The target is the tRNA threonylcarbamoyladenosine biosynthesis protein TsaE from Thermonema.

Target sequence: MAIQISCTSLKDLPHVVEQVFDISEGIVVWALDGDLGAGKTTFLQAAGKHLGIAEAIQSPTFSLVNEYRLPSGAPVYHFDFYRINTPEEALDIGVEEYFYSGARCWIEWASCIEPYLPVPRLSIHIRRRENEERIFEIERYE

Starting binder, a 65-residue minibinder: PETKTVRINGRTFTIDLRTSALYYESLRRLREAIAELLRASRDPAKVNREAAEAFRQIREARAAR

This is the structural model for those sequences.
């Protein structure tokens, strides 16, 4: 029961972000997938701006998780599993402690740890089309 | 120890630590139960806090083996 949203250029991205927040209905764990260059981190940067996060969202490089703060002081955790070799490596850093904490979690390359993804979660799959067009496929898992 | 017991929202769950296969199956069942508790709970924040603590305890128990 996926919902599709078309994003024709970067100028559309704030509107796409608003629609995704509406679809999420308060689900805070977001699982993002899409090929390299599909726009996962760019989307999260826009989502961070939407929430008022002061820092620019950047994918973790050597750590698997970066932490940010909402204006309320509540944490936001940003994961990137691109370089993970086995899903079990995610357990070694305690991802389930984050996923079930009630805090917002943004998970790039989430399919790499598919067996350990929580319910409820929002699935966001980003496909690149011609030029700058992206298709966002959104589904709630509850 | 061969098992680890945790409590979430008044329910007790047993995690089998004997083999990796039994461990991951126990975790899979626990994740499903937590999802059901979250859907049914009038206090999902409490379920989340207890689930996070449960996973911490399970990870510690597995590491001690």
């Amino acid at each position: 029961m996926a919902i599709q949203i078309s994003c024709t250029s970067l100028k559309d991205l704030p509107h796409v972000v608003e629609q995704v927040f509406d679809i999420s209905e308060g689900i805070v764990v977001w699982a993002l997938d899409g090929d390299l260059g599909a726009g996962k981190t760019t989307f999260l940067q826009a989502a961070g701006k939407h929430l008022g996060i002061a820092e620019a969202i950047q994918s973790p490089t050597f750590s698997l998780v970066n932490e940010y703060r909402l204006p309320s002081g509540a944490p936001v955790y940003h994961f990137d599993f691109y370089r993970i070799n086995t899903p079990e490596e995610a357990l070694d850093i305690g991802v389930e402690e984050y996923f079930y904490s009630g805090a917002r979690c943004w998970i790039e390359w989430a399919s790499c740890i598919e067996p350990y993804l929580p319910v409820p979660r929002l699935s966001i799959h980003i496909r690149r089309r011609e030029n700058e067009e992206r298709i966002f496929e959104i589904e709630r898992y509850e | 120890p061969e098992t680890k017991t945790v409590r979430i929202n008044g329910r007790t769950f047993t995690i089998d630590l004997r083999t990796s296969a039994l461990y991951y199956e126990s975790l899979r069942r626990l994740r499903e139960a937590i999802a059901e508790l979250l859907r049914a709970s009038r206090d999902p924040a409490k379920v989340n806090r207890e689930a996070a603590e449960a996973f911490r305890q399970i990870r510690e128990a597995r590491a001690a083996r």

The structures described here and the effect of each sequence change are inferred from computer predictions, not measured.

The first mutant carries Ala51Glu in the binder's second helix, where the alanine rests against target Tyr100. It scores below the parent, in this case the starting design, and has no reliable docked position. A long, charged side chain probably fits poorly where a methyl group met an aromatic ring, especially with the target's acidic Glu96 and Glu97 in the same region.

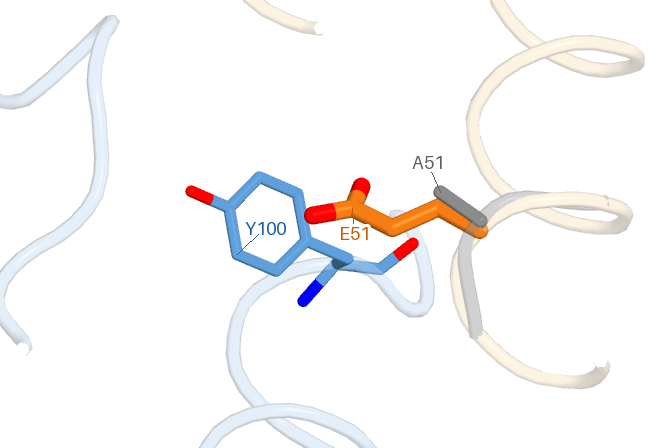
Ala51Glu beside target Tyr100, with the mutant laid onto the parent's pose, the old side chain gray, the new one orange and target residues blue. Throughout, dashed lines are the polar contacts of just the one model drawn; the text goes by what most predictions agree on, which may be fewer bonds.

Ala52Gly and Phe55Leu are made together in the second helix. Ala52 only grazes target Glu97, Tyr100 and Ser101, while Phe55 lies against target Glu96 and Tyr100. The pair scores below the parent, and its placement on the target is uncertain. Glycine tends to loosen a helix and leucine offers less flat surface than phenylalanine, so either could be responsible.

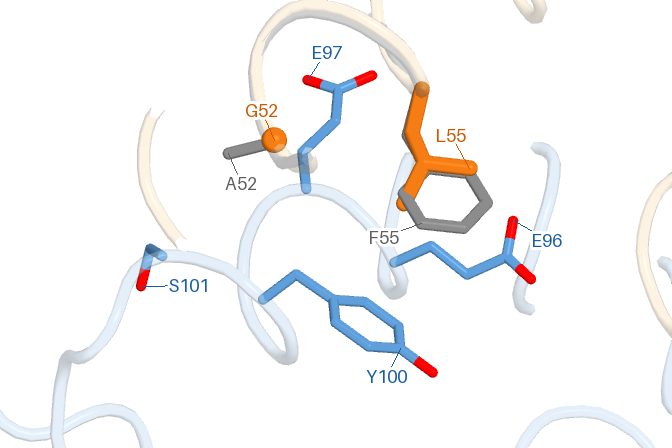
Phe55Leu and Ala52Gly, overlaid on the parent's pose, with target Glu96, Glu97, Tyr100 and Ser101.

Leu38Lys replaces a leucine in the first helix that makes only glancing contact with target Val119 and Pro120. This mutant scores above the parent and takes its place. Lys38 hydrogen-bonds to the backbone of target Val119, which a leucine side chain cannot do.

The modelled interface also shifts elsewhere. Binder Tyr24 gains a hydrogen bond and Arg62 a salt bridge, both to target Asp92, and binder Leu27 settles against target Leu91. Binder Arg31 loses its bond to the backbone of target Pro115, and binder Ala35 leaves target Val119. The benefit may owe as much to this reseating as to the lysine's own bond.

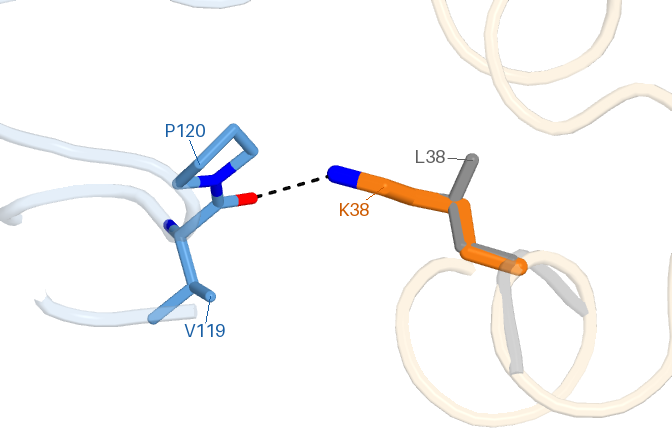
Leu38Lys with target Val119 and Pro120, the old binder laid onto the new pose.

Tyr24His and Arg59Asn alter one residue on each helix. Tyr24 sits against target Glu88, Leu91 and Asp92 and hydrogen-bonds to the last of these, while Arg59 forms a salt bridge with target Glu97. The mutant scores far below the parent, with no dependable binding arrangement. Histidine has a shorter reach than tyrosine, and asparagine lacks the charge needed for a salt bridge. Both losses are plausible causes, and this mutant cannot separate them.

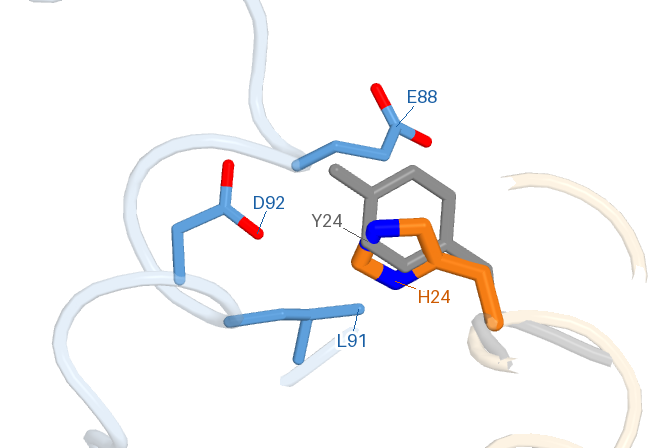
Tyr24His, superimposed on the parent's pose, with target Glu88, Leu91 and Asp92.

Ala51Tyr puts a large aromatic side chain in place of the alanine that touches target Tyr100. It scores far below the parent, and the prediction does not settle on a complex. Since glutamate also fares poorly here, the likely common problem is size: the helix seems to pass too close to the target's ring to admit much more than a methyl group.

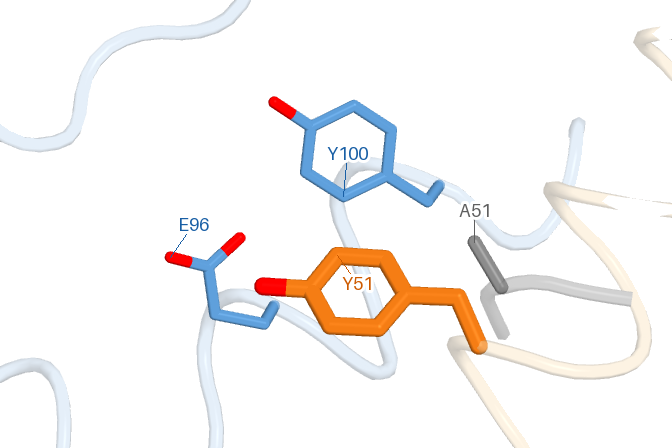
Ala51Tyr with target Glu96 and Tyr100.

Lys38Val is combined with Phe55Lys. In the parent, Lys38 bonds to the backbone of target Val119, and Phe55 lies across target Glu96, Glu97 and Tyr100. The double mutant scores far below the parent and cannot be placed with confidence. Valine cannot supply the hydrogen bond, and lysine, although its charge suits the target's glutamates, lacks a ring's broad packing surface. How the damage divides between them is unknown.

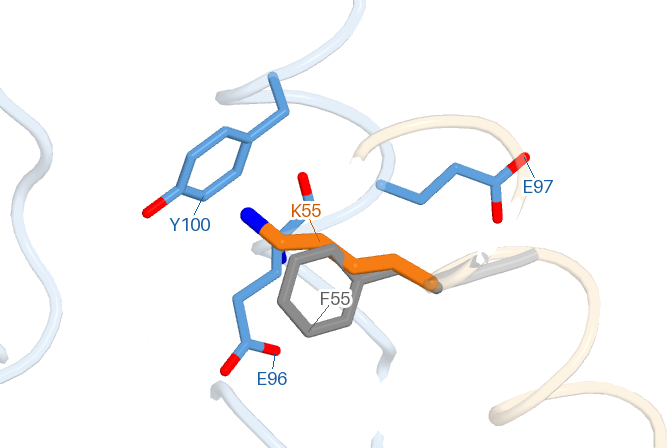
Phe55Lys, laid onto the parent's pose, with target Glu96, Glu97 and Tyr100.

The next mutant has Phe55Glu and Arg62Ala, changing the same phenylalanine over target Glu96, Glu97 and Tyr100 as well as the arginine paired with target Asp92. It scores far below the parent, leaving no trustworthy model of the interface. Together the substitutions remove a ring and a positive charge and bring a negative charge to an acidic patch, any of which could weaken predicted binding.

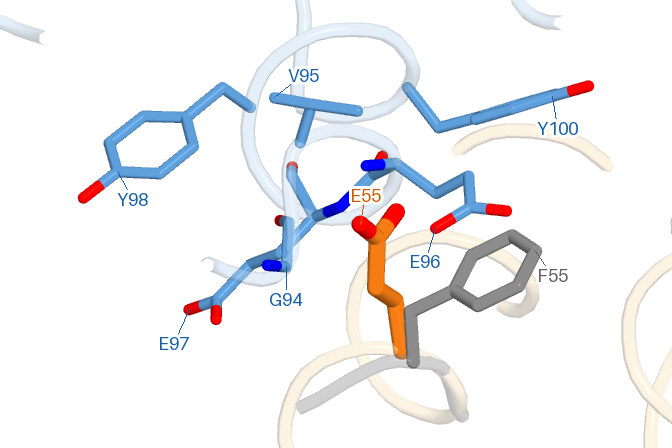
Phe55Glu, overlaid on the parent's pose, with target Gly94, Val95, Glu96, Glu97, Tyr98 and Tyr100.

Leu27Ile and Ala51Ser are two conservative substitutions, at residues that touch target Leu91 and Tyr100 respectively. Together they score below the parent. Both new side chains keep those partners, but binder Arg31 trades its salt bridge with target Glu96 for hydrogen bonds to the backbone of target Pro115, Tyr116 and Leu117. Binder Ile34 also comes away from target Tyr100, and binder Phe55 from target Glu97. A small change in shape or polarity at either site may be enough to shift the helices, and the added bonds apparently do not make up for what is lost.

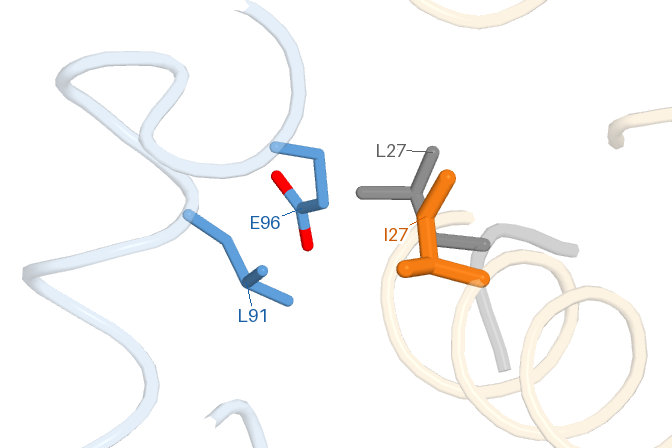
Leu27Ile with target Leu91 and Glu96.

Arg29Lys and Ala35Glu both fall in the first helix, at positions with no consistent target contact in the parent. The mutant scores far above the parent and is carried forward. Glu35 now hydrogen-bonds to target Tyr100, and binder Ala52 rests against target Ser101, while Lys29 makes no lasting contact. A carboxylate is a good acceptor for a tyrosine hydroxyl, so the new bond is an attractive explanation, though neither substitution is tested alone.

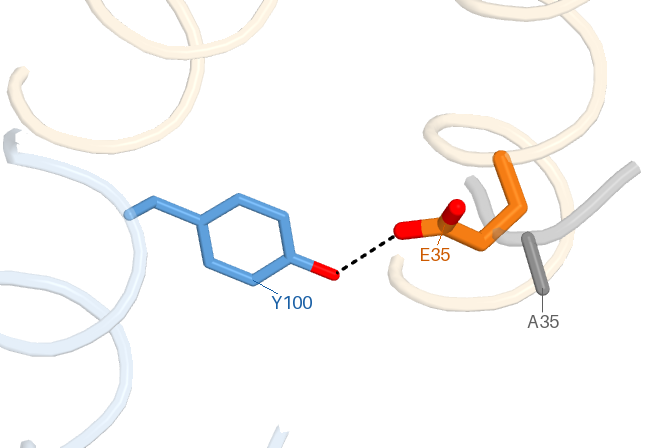
Ala35Glu with target Tyr100.

Arg11Glu reverses a charge on the binder's second strand, where the arginine has no regular contact with the target. The mutant scores level with the parent, which is retained. The glutamate finds no partner either, consistent with a position away from the interface that tolerates either charge.

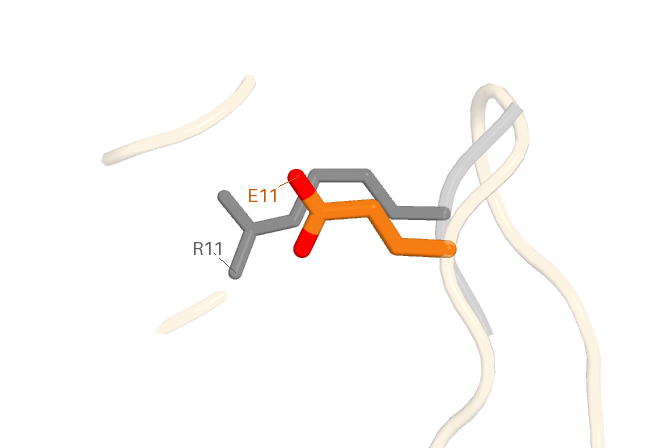
Arg11Glu, with no target residue near enough to be drawn.

Arg11Glu is then paired with Gln57Glu in the second helix. Neither original residue touches the target in any steady way. This combination scores above the parent and becomes the new parent. Both glutamates also stay clear of the target, so the contacts do not explain the gain. As Arg11Glu alone makes little difference, the effect presumably comes from Gln57Glu or from the two in combination.

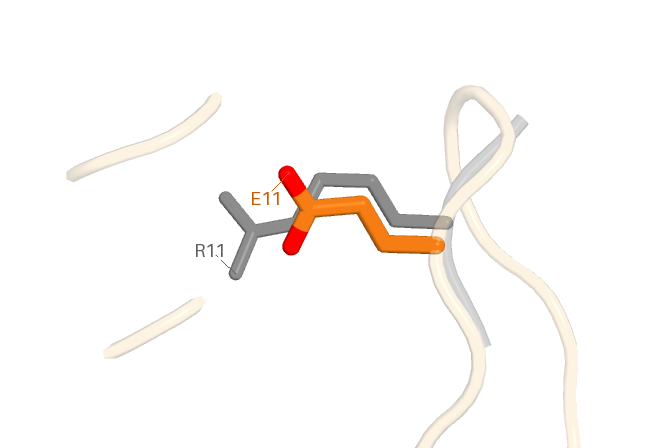
Arg11Glu as it appears in the double mutant, with no target residue close enough to show.

Glu35Met and Arg62Tyr replace the glutamate bonded to target Tyr100 and the arginine that forms a salt bridge with target Asp92. The result scores far below the parent, and its docking is unresolved. Methionine is a weak hydrogen-bond acceptor and tyrosine has no positive charge, so two separate polar anchors are probably lost at once. Their individual worth cannot be read from this pair.

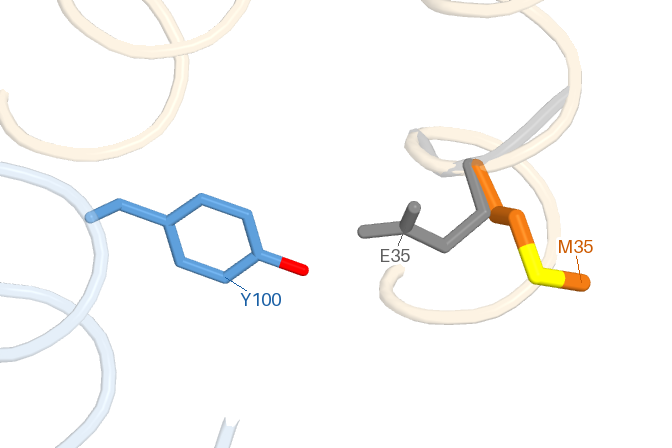
Glu35Met, superimposed on the parent's pose, with target Tyr100.

Tyr24Arg changes only the tyrosine that covers target Glu88, Leu91 and Asp92 and hydrogen-bonds to Asp92. It scores far below the parent, and no convincing complex emerges. Arginine could in principle pair with either acidic residue, but charge is evidently not enough. The site seems to need a rigid ring that lies against target Leu91 while holding a hydroxyl toward the aspartate.

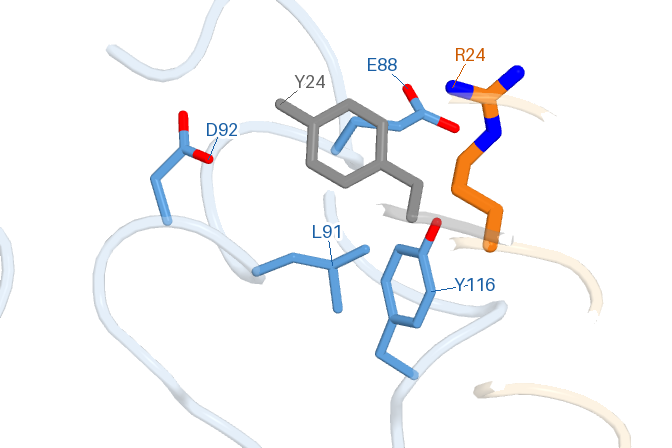
Tyr24Arg with target Glu88, Leu91, Asp92 and Tyr116.

Arg56Gln substitutes a neutral side chain for an arginine of the second helix that lies against target Glu97. This mutant scores far below the parent and lacks a well-defined position on the target. Although Arg56 forms no salt bridge in the model, its length and its positive charge beside the glutamate probably both help, and glutamine is shorter and uncharged.

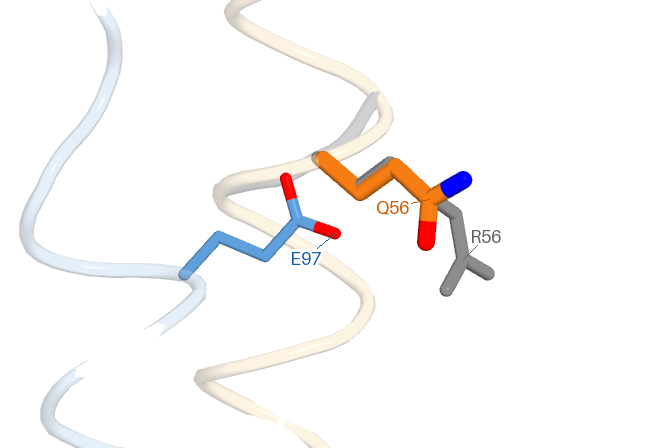
Arg56Gln, laid onto the parent's pose, with target Glu97.

Asn48Glu also lies in the second helix, where the asparagine sits against target Tyr100. It scores far below the parent, with the binder's placement left in doubt. The added length may crowd the ring, or the negative charge may be unwelcome near a tyrosine already engaged by binder Glu35. A glutamate that suits one side of this target residue need not suit another.

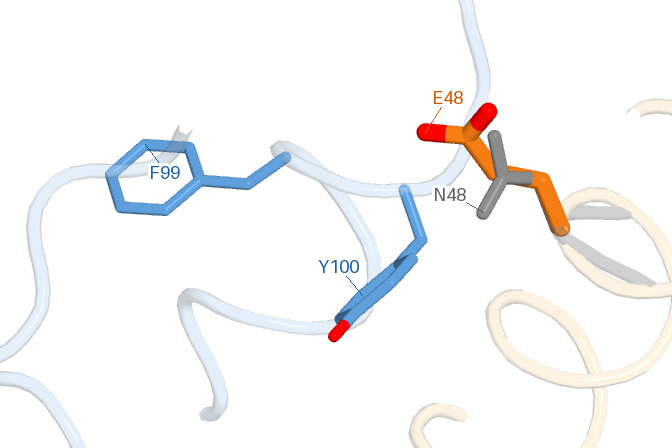
Asn48Glu, overlaid on the parent's pose, with target Phe99 and Tyr100.

Tyr24Phe and Asn48Tyr are introduced together. Tyr24 contacts target Glu88, Leu91 and Asp92, with a hydrogen bond to Asp92, and Asn48 touches target Tyr100. The mutant scores far below the parent, and again the predicted arrangement is unreliable. Phenylalanine keeps the ring but drops the hydroxyl, while tyrosine at position 48, like glutamate, is larger than asparagine. Either change might account for the fall, so the value of the hydroxyl alone remains unproven.

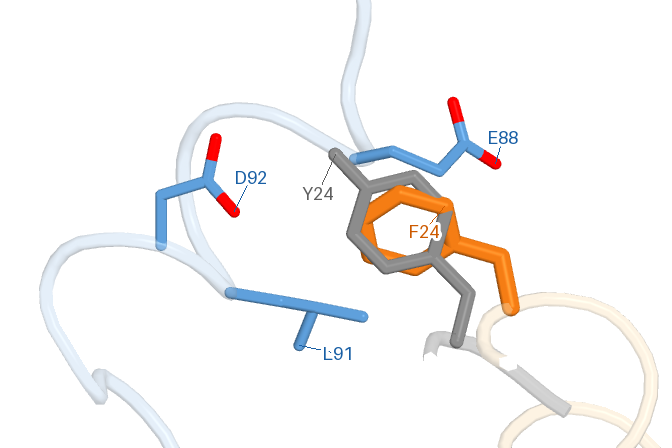
Tyr24Phe with target Glu88, Leu91 and Asp92.

Ala52Leu enlarges a small residue in the second helix that rests on target Tyr100 and Ser101. It scores far below the parent. Leu52 keeps both partners and also reaches target Glu97, and binder Arg31 and Lys38 gain hydrogen bonds to the backbones of target Pro115 and Val119 respectively. However, Arg31 loses its packing and salt bridge with target Glu96, and binder Ala51 lifts off target Tyr100. The extra bulk probably wedges the helix away from its close fit. As in the Leu27Ile and Ala51Ser mutant, the move of Arg31 from glutamate to backbone accompanies a poorer result.

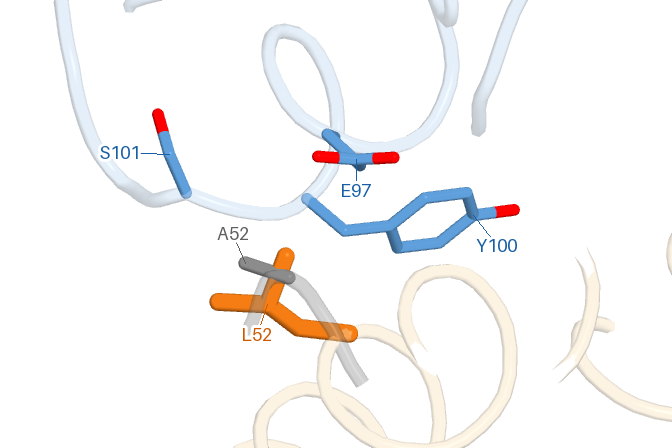
Ala52Leu with target Glu97, Tyr100 and Ser101.

The best design overall carries Arg11Glu, Arg29Lys, Ala35Glu, Leu38Lys and Gln57Glu. It scores far above the starting design, and its interface is predicted with confidence.

Final sequence: PETKTVRINGETFTIDLRTSALYYESLRKLREAIEELKRASRDPAKVNREAAEAFREIREARAAR

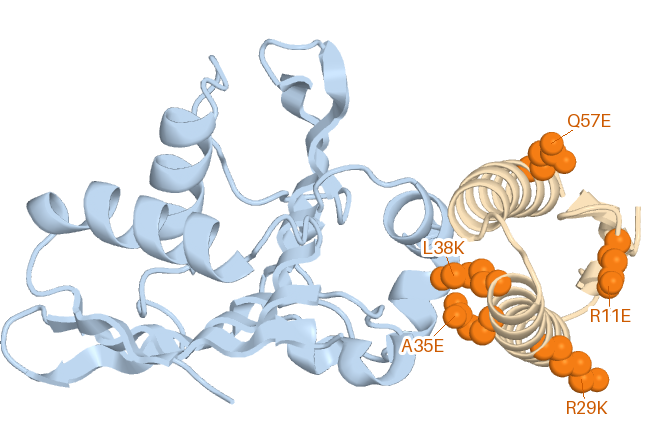
The whole final complex, with the target pale blue, the binder pale orange and the side chains that differ from the start shown as orange spheres.

The predictions favor a binder that closely surrounds target Tyr100 and complements the acidic, mostly helical surface beside it. Around that tyrosine, the preferred binder residues are small alanines at 51 and 52, a compact asparagine at 48, hydrophobic Ile34 and Phe55, and a hydrogen-bond acceptor, glutamate, at 35. Tyr24 and Leu27 cover target Leu91, with the tyrosine also bonding to target Asp92. Binder arginines meet the target's acids: Arg31 pairs with Glu96, Arg59 with Glu97 and Arg62 with Asp92, while Arg56 lies alongside Glu97. Lysine is favored over leucine at 38, although its backbone bond is not a steady feature of the final model.

The changes to avoid, according to the predictions, are extra bulk at binder positions 48, 51 and 52, arginine in place of Tyr24, and glutamine in place of Arg56. Phe55, Glu35, Arg59 and Arg62 are also best kept, though their replacements are only seen alongside other substitutions. Added contacts are not expected to help when they come at the cost of the Arg31 salt bridge and the snug fit around target Tyr100.